The target was a YmaF family protein from Caloranaerobacter, possibly a single domain of it: MYPFIRTHIHRYKGKTSYNKGHLHEFRGITSEPIPLWRGHVHFYKGYTTINKKHNHYYMGFTSGPVKVPGGHVHYINGRTSYNKGHSHKYVDKTSKQKYRY

The starting binder was a 121-residue nanobody, numbered here sequentially along the chain: QVQLQESGGGLVQAGGSLRLSCAASGTNRKILLAGWYRQAPGKEREFVAAITLTGQEAYADSVKGRFTISRDNAKNTVYLQMNSLKPEDTAVYYCAVNLDDRDDEDFKLYWGQGTQVTVSS

Structure prediction before any mutation:
Amino acid sequence: MYPFIRTHIHRYKGKTSYNKGHLHEFRGITSEPIPLWRGHVHFYKGYTTINKKHNHYYMGFTSGPVKVPGGHVHYINGRTSYNKGHSHKYVDKTSKQKYRY
Amino acid sequence: QVQLQESGGGLVQAGGSLRLSCAASGTNRKILLAGWYRQAPGKEREFVAAITLTGQEAYADSVKGRFTISRDNAKNTVYLQMNSLKPEDTAVYYCAVNLDDRDDEDFKLYWGQGTQVTVSS
């Protein structure tokens, strides 16, 4: 039996890498847990802020859980959609878990 | 409006294989995440596998190495290849998708009706 994982989400907020002389900000929440090995991941998606009259889409799976005092966090790491001839990298650490029920 | 049609379930001997399909219709929004869940009698629905639009895959430990998820974006169809089937894989399998919707802060999943997979020993 997979260990009990109480349903929860995480918040994230960060900035993309610079490319083409600018960056974008991003923020959002993750999906509920997706149980994998002895841990779990979350799905995330969103759009960056508009800068230089465009934005980018992003999505992916988080890292597995990283233990911290009072709970756990995840890392998000990826690359945005290609738009206006470029894309951006992003890396961020989520908040601790927020239980929904 | 959004409709998911699963197929490919059935009865199979242990060690055998089945290929499930899930076709999505009734939307022009991109499928950002597609996946399979299953529910055996008397148990909670559990995650099986998922694939993102960019090709990232995730699998439950119980099926990793035996099941393969794939997608055909031109046909709006998701597949689950199930090999080396065991009696404990017996369940109703549900297809689920998350769509490209900027207002979807709850990560809404659209669900299919389910297809029965029965693995005899």
């Amino acid at each position: 039996m997979y260990p009990f994982i109480r349903t929860h989400i995480h918040r994230y907020k960060g900035k993309t890498s610079y490319n083409k002389g600018h960056l974008h900000e991003f923020r959002g929440i993750t999906s509920e847990p997706i149980p994998l090995w002895r841990g779990h991941v979350h799905f995330y998606k969103g759009y960056t802020t508009i800068n230089k009259k465009h934005n980018h889409y992003y999505m992916g799976f988080t890292s597995g859980p990283v233990k911290v005092p009072g709970g756990h966090v995840h890392y998000i790491n990826g690359r945005t959609s290609y738009n206006k001839g470029h894309s951006h990298k992003y890396v961020d650490k989520t908040s601790k878990q927020k239980y929904r029920y | 409006q959004v409709q998911l049609q699963e197929s490919g379930g059935g009865l199979v001997q242990a060690g055998g294989s089945l290929r499930l399909s899930c076709a999505a219709s009734g939307t022009n929004r991109k499928i950002l995440l597609a996946g399979w869940y299953r529910q055996a009698p008397g148990k909670e629905r559990e995650f099986v596998a998922a694939i993102t639009l960019t090709g990232q895959e995730a699998y439950a430990d119980s099926v990793k190495g035996r099941f393969t998820i794939s997608r055909d974006n031109a046909k709006n169809t998701v597949y689950l290849q199930m090999n080396s089937l065991k009696p404990e894989d017996t369940a109703v399998y549900y297809c689920a998708v998350n769509l490209d919707d900027r207002d979807d802060e709850d990560f809404k999943l659209y669900w299919g009706q389910g297809t029965q997979v029965t693995v005899s020993s």

The site lay mostly on the target's strands, where F43, M59 and F61 offered a hydrophobic surface, flanked by K45 and Y47 and by I34, L36 and V41. The nanobody approached it with all three CDRs and part of its framework. All structures and binding outcomes described here were computed, and none was measured. Each candidate was compared with the parent sequence, meaning the best design up to that point.

The first candidate, L53V/E57K/D101F, was a far poorer predicted binder than the parent sequence. Binder L53 had rested against target M59, while binder E57 and D101 only grazed target F61 and K45. The variant could not be placed reliably, so its new contacts were unknown. Replacing two acidic residues may have been unfavorable near a target lysine, but the shorter side chain at 53 could also have mattered.

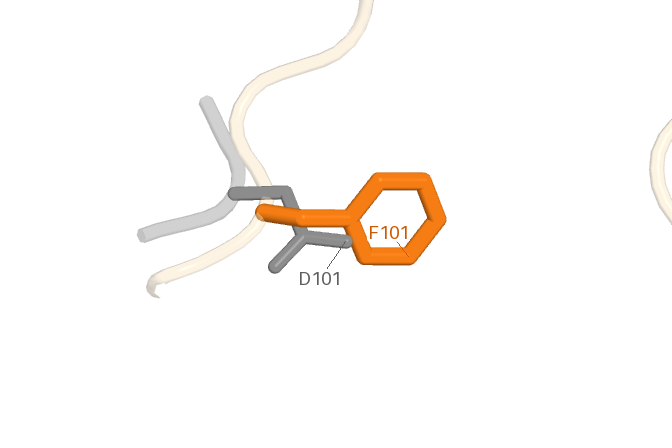
The D101F swap, with no target residue near enough to draw; close-ups show old side chains in gray, new ones in orange and target residues in blue. Dashes in these pictures mark polar contacts in a single prediction; only those that persist from model to model count as bonds in the text.

L53Y/D104E ranked far worse, and its binding geometry was uncertain. Besides changing the contact with target M59, it lengthened binder D104, which had formed a salt bridge with target K45. Glutamate keeps the charge but may have put it in a less useful place.

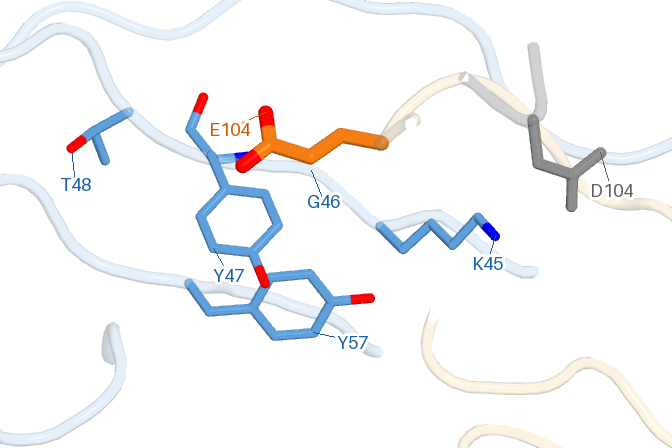
D104E overlaid on the parent's pose, near target K45, Y47 and Y57.

L33N/R102P/F107N scored far below the parent sequence, with no dependable placement. Binder L33 had covered target F43 and F61, R102 had leaned on target Y47, and F107 had spanned target I29 to S31 and F43 to K45. Asparagines are poor substitutes on a nonpolar surface, and proline may also have constrained CDR3.

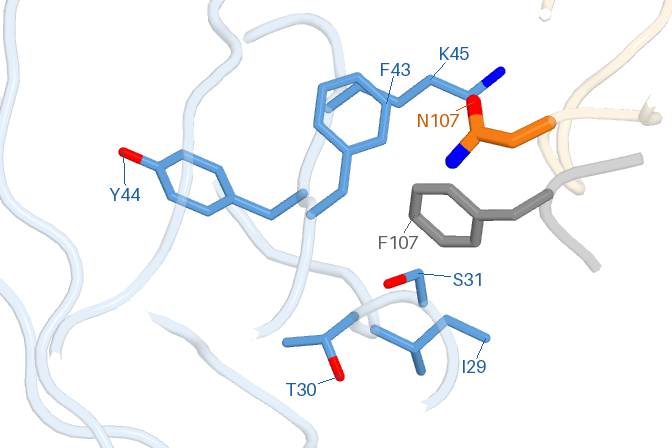
F107N overlaid on the parent's pose, among target I29, T30, S31 and F43 to K45.

L33G/D100E/D101L also ranked far worse and gave no trustworthy complex. Glycine removed the side chain that met target F43 and F61, plausibly leaving a gap. The longer glutamate may also have disturbed the hydrogen bond from binder D100 to target Y47.

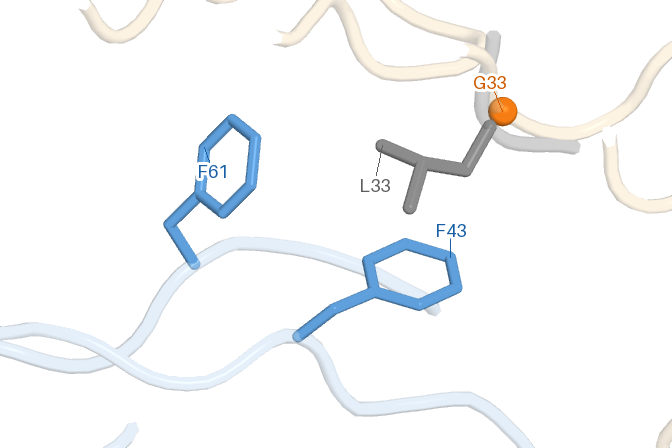
L33G overlaid on the parent's pose, beside target F43 and F61.

With L32V/T52S, the nanobody was a much poorer predicted binder and could not be positioned with confidence. Binder L32 had lain against target K45 and M59, and T52 against target F43 and F61. Each swap removed just one carbon, suggesting that at least one of these positions needed a close fit.

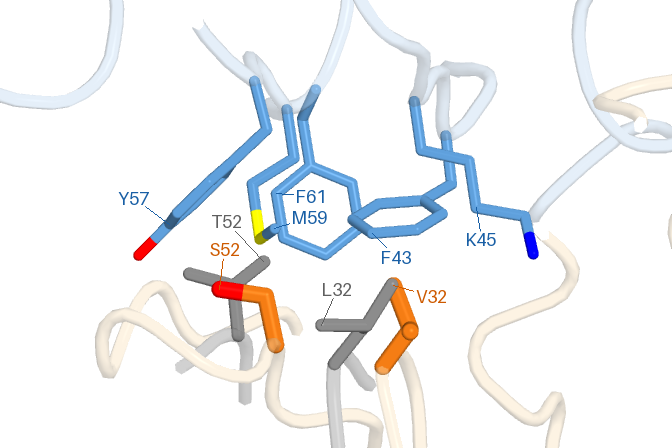
L32V and T52S near target F43, K45, M59 and F61.

T52S/F107G scored far below the parent sequence, again without a reliable geometry. Both binder residues had touched target F43, so losing the threonine's methyl group and the entire phenylalanine side chain probably uncovered much of that ring.

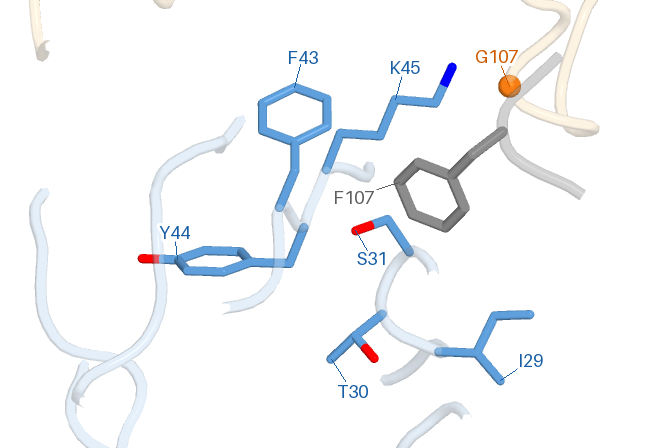
F107G overlaid on the parent's pose, with target I29 to S31 and F43 to K45.

L32M/T52K/Y59A ranked far worse, and its contacts could not be assigned. Lysine put a long, charged side chain where binder T52 had fitted against target F43 and F61, a likely mismatch. The changes at binder L32, beside target K45 and M59, and at binder Y59, which only brushed target L36, could not be judged separately.

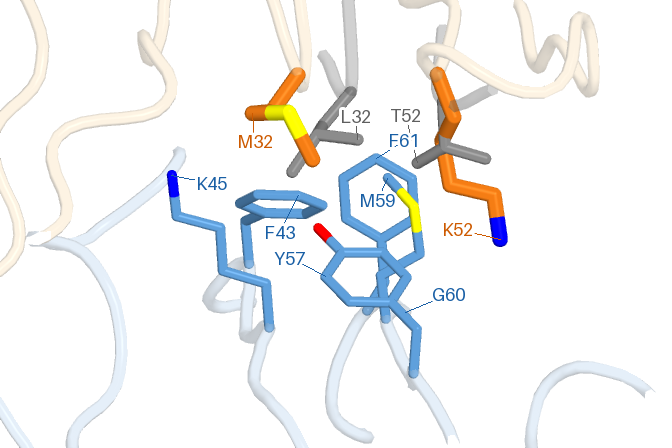
T52K and L32M near target F43, K45, M59 and F61.

L32I/L33S/E105D was a far poorer predicted binder, with an unresolved placement. Isoleucine kept binder position 32 hydrophobic, and binder E105 had made only marginal contact with target I29. The small, polar serine facing target F43 and F61 was therefore the likeliest cause, although it was not tested alone.

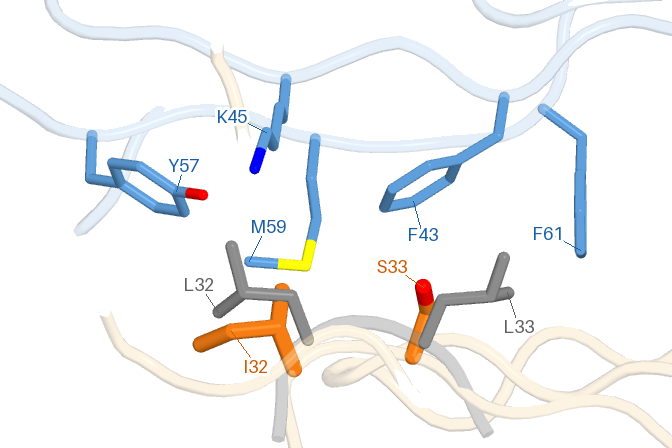
L32I and L33S overlaid on the parent's pose, near target F43, K45, M59 and F61.

N98R/L99F/F107Y scored far below the parent sequence and yielded no credible complex. Binder N98 and the backbone of L99 had both hydrogen-bonded to target K45, so arginine may have exchanged a polar partner for charge repulsion. Tyrosine also added a hydroxyl to binder F107's closely surrounded ring.

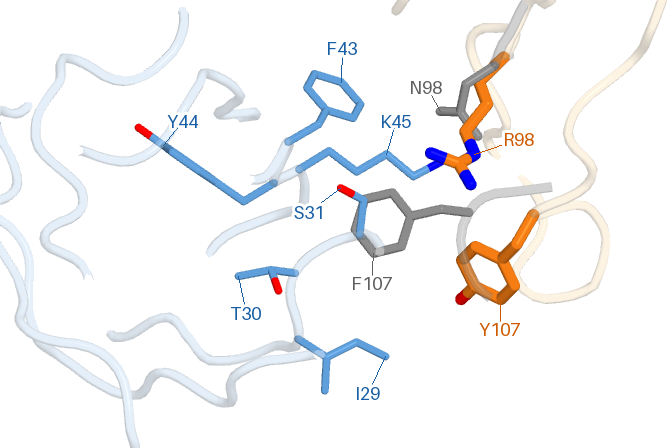
F107Y and N98R overlaid on the parent's pose, near target I29 to S31 and F43 to K45.

A58L/E105P ranked far better and became the parent sequence. Binder A58 had reached only target F61, whereas leucine also met target I34, L36 and V41, apparently filling a hydrophobic space. Binder P105 stayed at the margin, grazing target I29 and R100, though it may have stiffened CDR3. Elsewhere, binder T52 gained contact with target M59, and Q56 hydrogen-bonded to that residue's backbone. Binder L32 lost target M59, F47 lost target P35, and L99 lost its backbone bond to target K45. The contacts pointed to leucine as the main contributor, but the swaps were never separated.

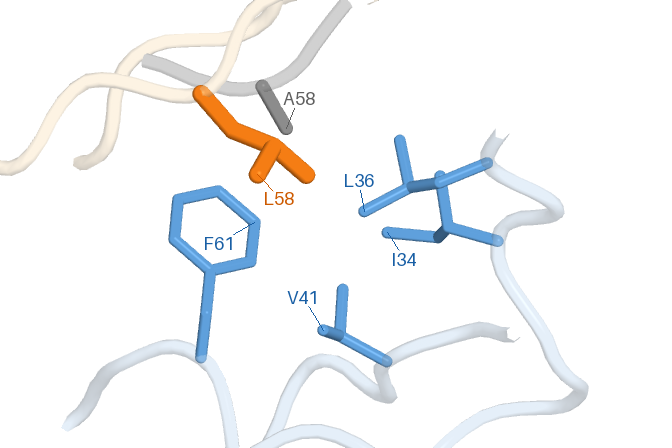
A58L among target I34, L36, V41 and F61.

On this new background, L32R/L33S/D104G ranked far worse, with no reliable placement. It put a positive charge at binder position 32, next to target K45, while removing the aspartate that had paired with that lysine. Serine again replaced the leucine covering target F43 and F61, so both electrostatics and packing may have suffered.

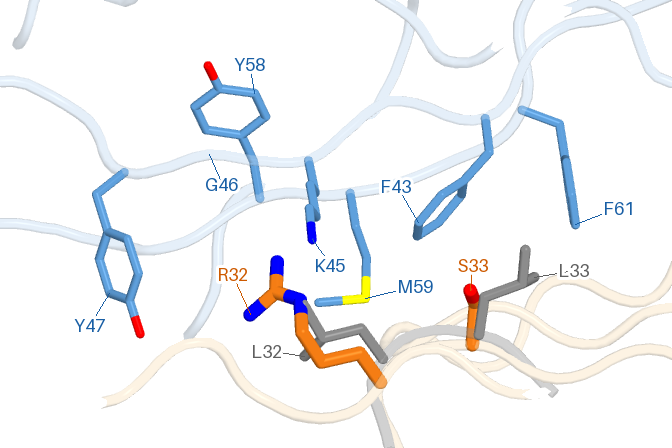
L32R and L33S overlaid on the parent's pose, near target F43, K45, Y47, M59 and F61.

L32H/L33E/D100E was a much poorer predicted binder, and its geometry remained uncertain. Glutamate at binder position 33 would have faced target F43 and F61, where burying a charge is costly. Histidine also changed the contact with target K45, while binder D100 by then only skimmed target Y47.

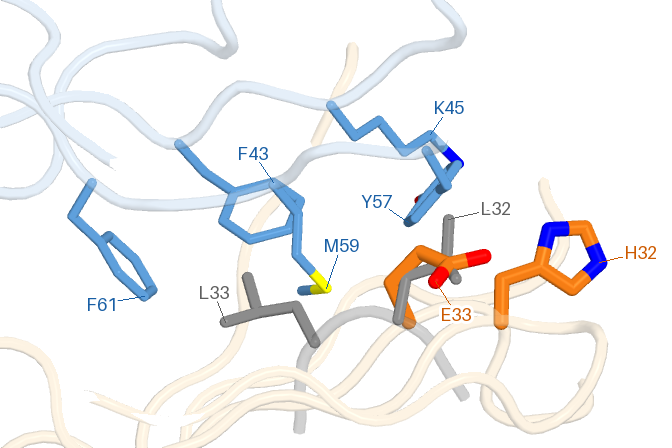
L33E and L32H near target F43, K45, M59 and F61.

L53V/Y59H scored far below the parent sequence. Binder L53 had touched target Y57 and M59, and valine kept only M59. Histidine at binder position 59 made no lasting contact, where tyrosine had brushed target L36. These small losses did not readily explain so large a drop.

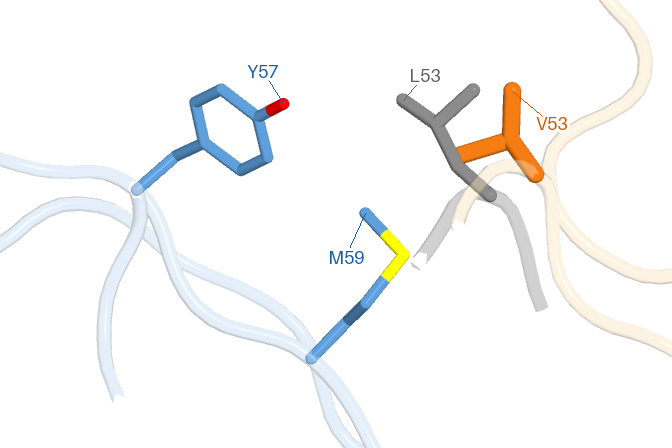
L53V beside target Y57 and M59.

L32D/L53Y/E57T ranked better and was carried forward. Binder L32 had simply lain against target K45, whereas aspartate formed a salt bridge with it and also touched target F43 and M59. Binder Y53 kept target M59 but lost Y57, and T57, like the glutamate before it, scarcely reached target F61. In CDR3, L99 regained its backbone bond to target K45 and R102 its contact with target Y47, while D104 and D106 lost their salt bridges to target K45 and R100. The lysine had thus changed acidic partners, a plausible but unisolated source of the gain. L53Y had earlier appeared in a far worse candidate, so its effect depended on context or was masked there by D104E.

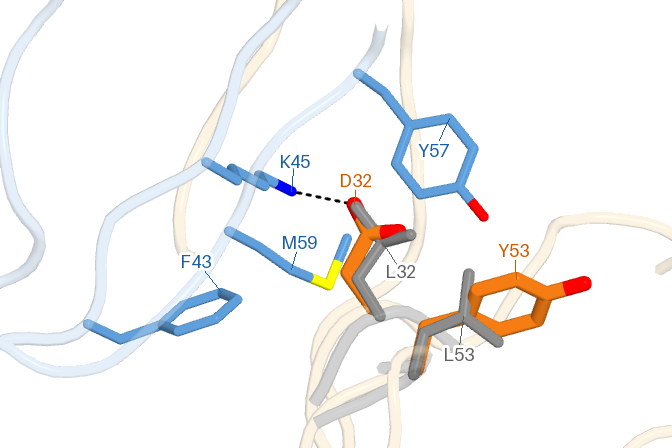
L32D and L53Y near target F43, K45, Y57 and M59.

Y53W/Q56Y/D106Y ranked far worse and could not be placed with confidence. Binder Y53 had rested on target M59, Q56 had hydrogen-bonded to the M59 backbone while touching target F61, and D106 had made a backbone hydrogen bond with target K45. The larger aromatic side chains may have crowded the interface, and tyrosine was unlikely to reproduce glutamine's bond.

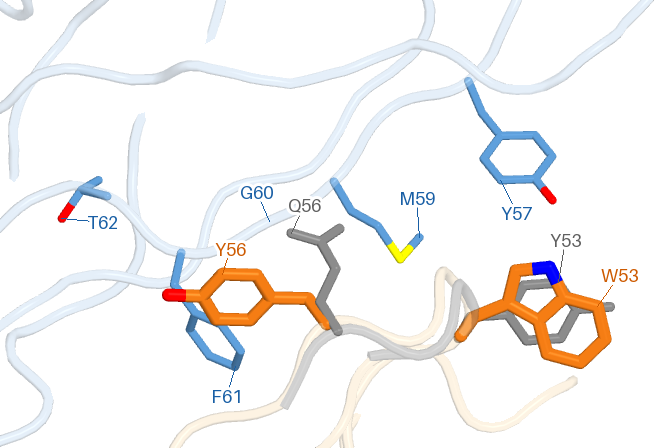
Y53W and Q56Y overlaid on the parent's pose, near target Y57 and M59 to T62.

K30R/F107I was a better predicted binder and became the parent sequence. Binder K30 had only grazed target Y47 and M59, while arginine, with its longer reach, hydrogen-bonded to Y47. Isoleucine at binder position 107 kept target T30, S31 and F43 but gave up I29, Y44 and K45, so the full aromatic footprint was evidently dispensable here. Binder D106 recovered its salt bridge to target R100, and binder L58 lost target V41. Neither swap could be credited alone.

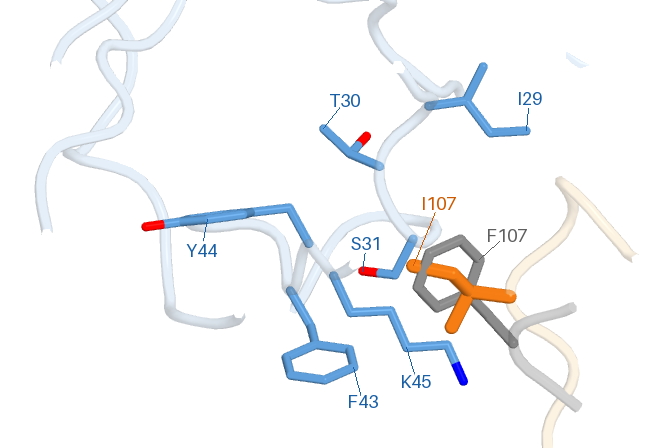
F107I among target I29 to S31 and F43 to K45.

That candidate was the best overall, ranking far better than the start with a confidently predicted interface. It carried K30R/L32D/L53Y/E57T/A58L/E105P/F107I: QVQLQESGGGLVQAGGSLRLSCAASGTNRRIDLAGWYRQAPGKEREFVAAITYTGQTLYADSVKGRFTISRDNAKNTVYLQMNSLKPEDTAVYYCAVNLDDRDDPDIKLYWGQGTQVTVSS

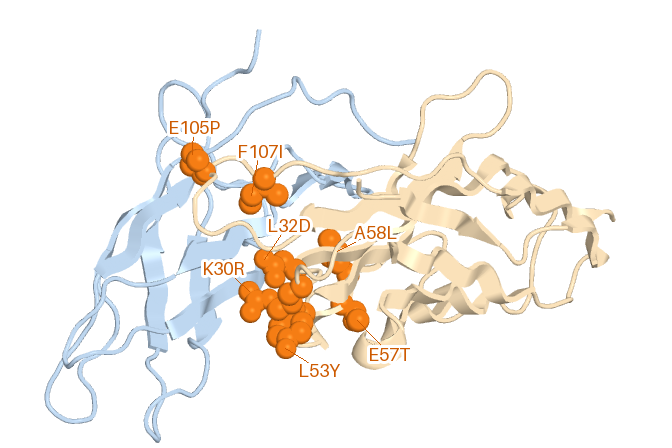
The final complex, with the target in pale blue, the binder in pale orange and side chains that differ from the start as orange spheres.

For this target, the predictions favored close, largely nonpolar coverage of F43, M59 and F61. On the binder, that meant leucine at 33, threonine at 52, leucine or tyrosine at 53, and phenylalanine or isoleucine at 107. Leucine at 58 extended the coverage to target I34 and L36, alongside framework F47. Around this core they favored polar partners: binder D32, N98 and the L99 backbone for target K45, R30 and D100 for target Y47, Q56 for the target M59 backbone, and D106 for target R100.

They disfavored candidates with glycine or polar residues at binder positions 33 or 107, serine or lysine at 52, valine at 53, arginine facing target K45, or several added aromatic rings at once. Every candidate combined swaps, so these preferences remain inferences for any single position.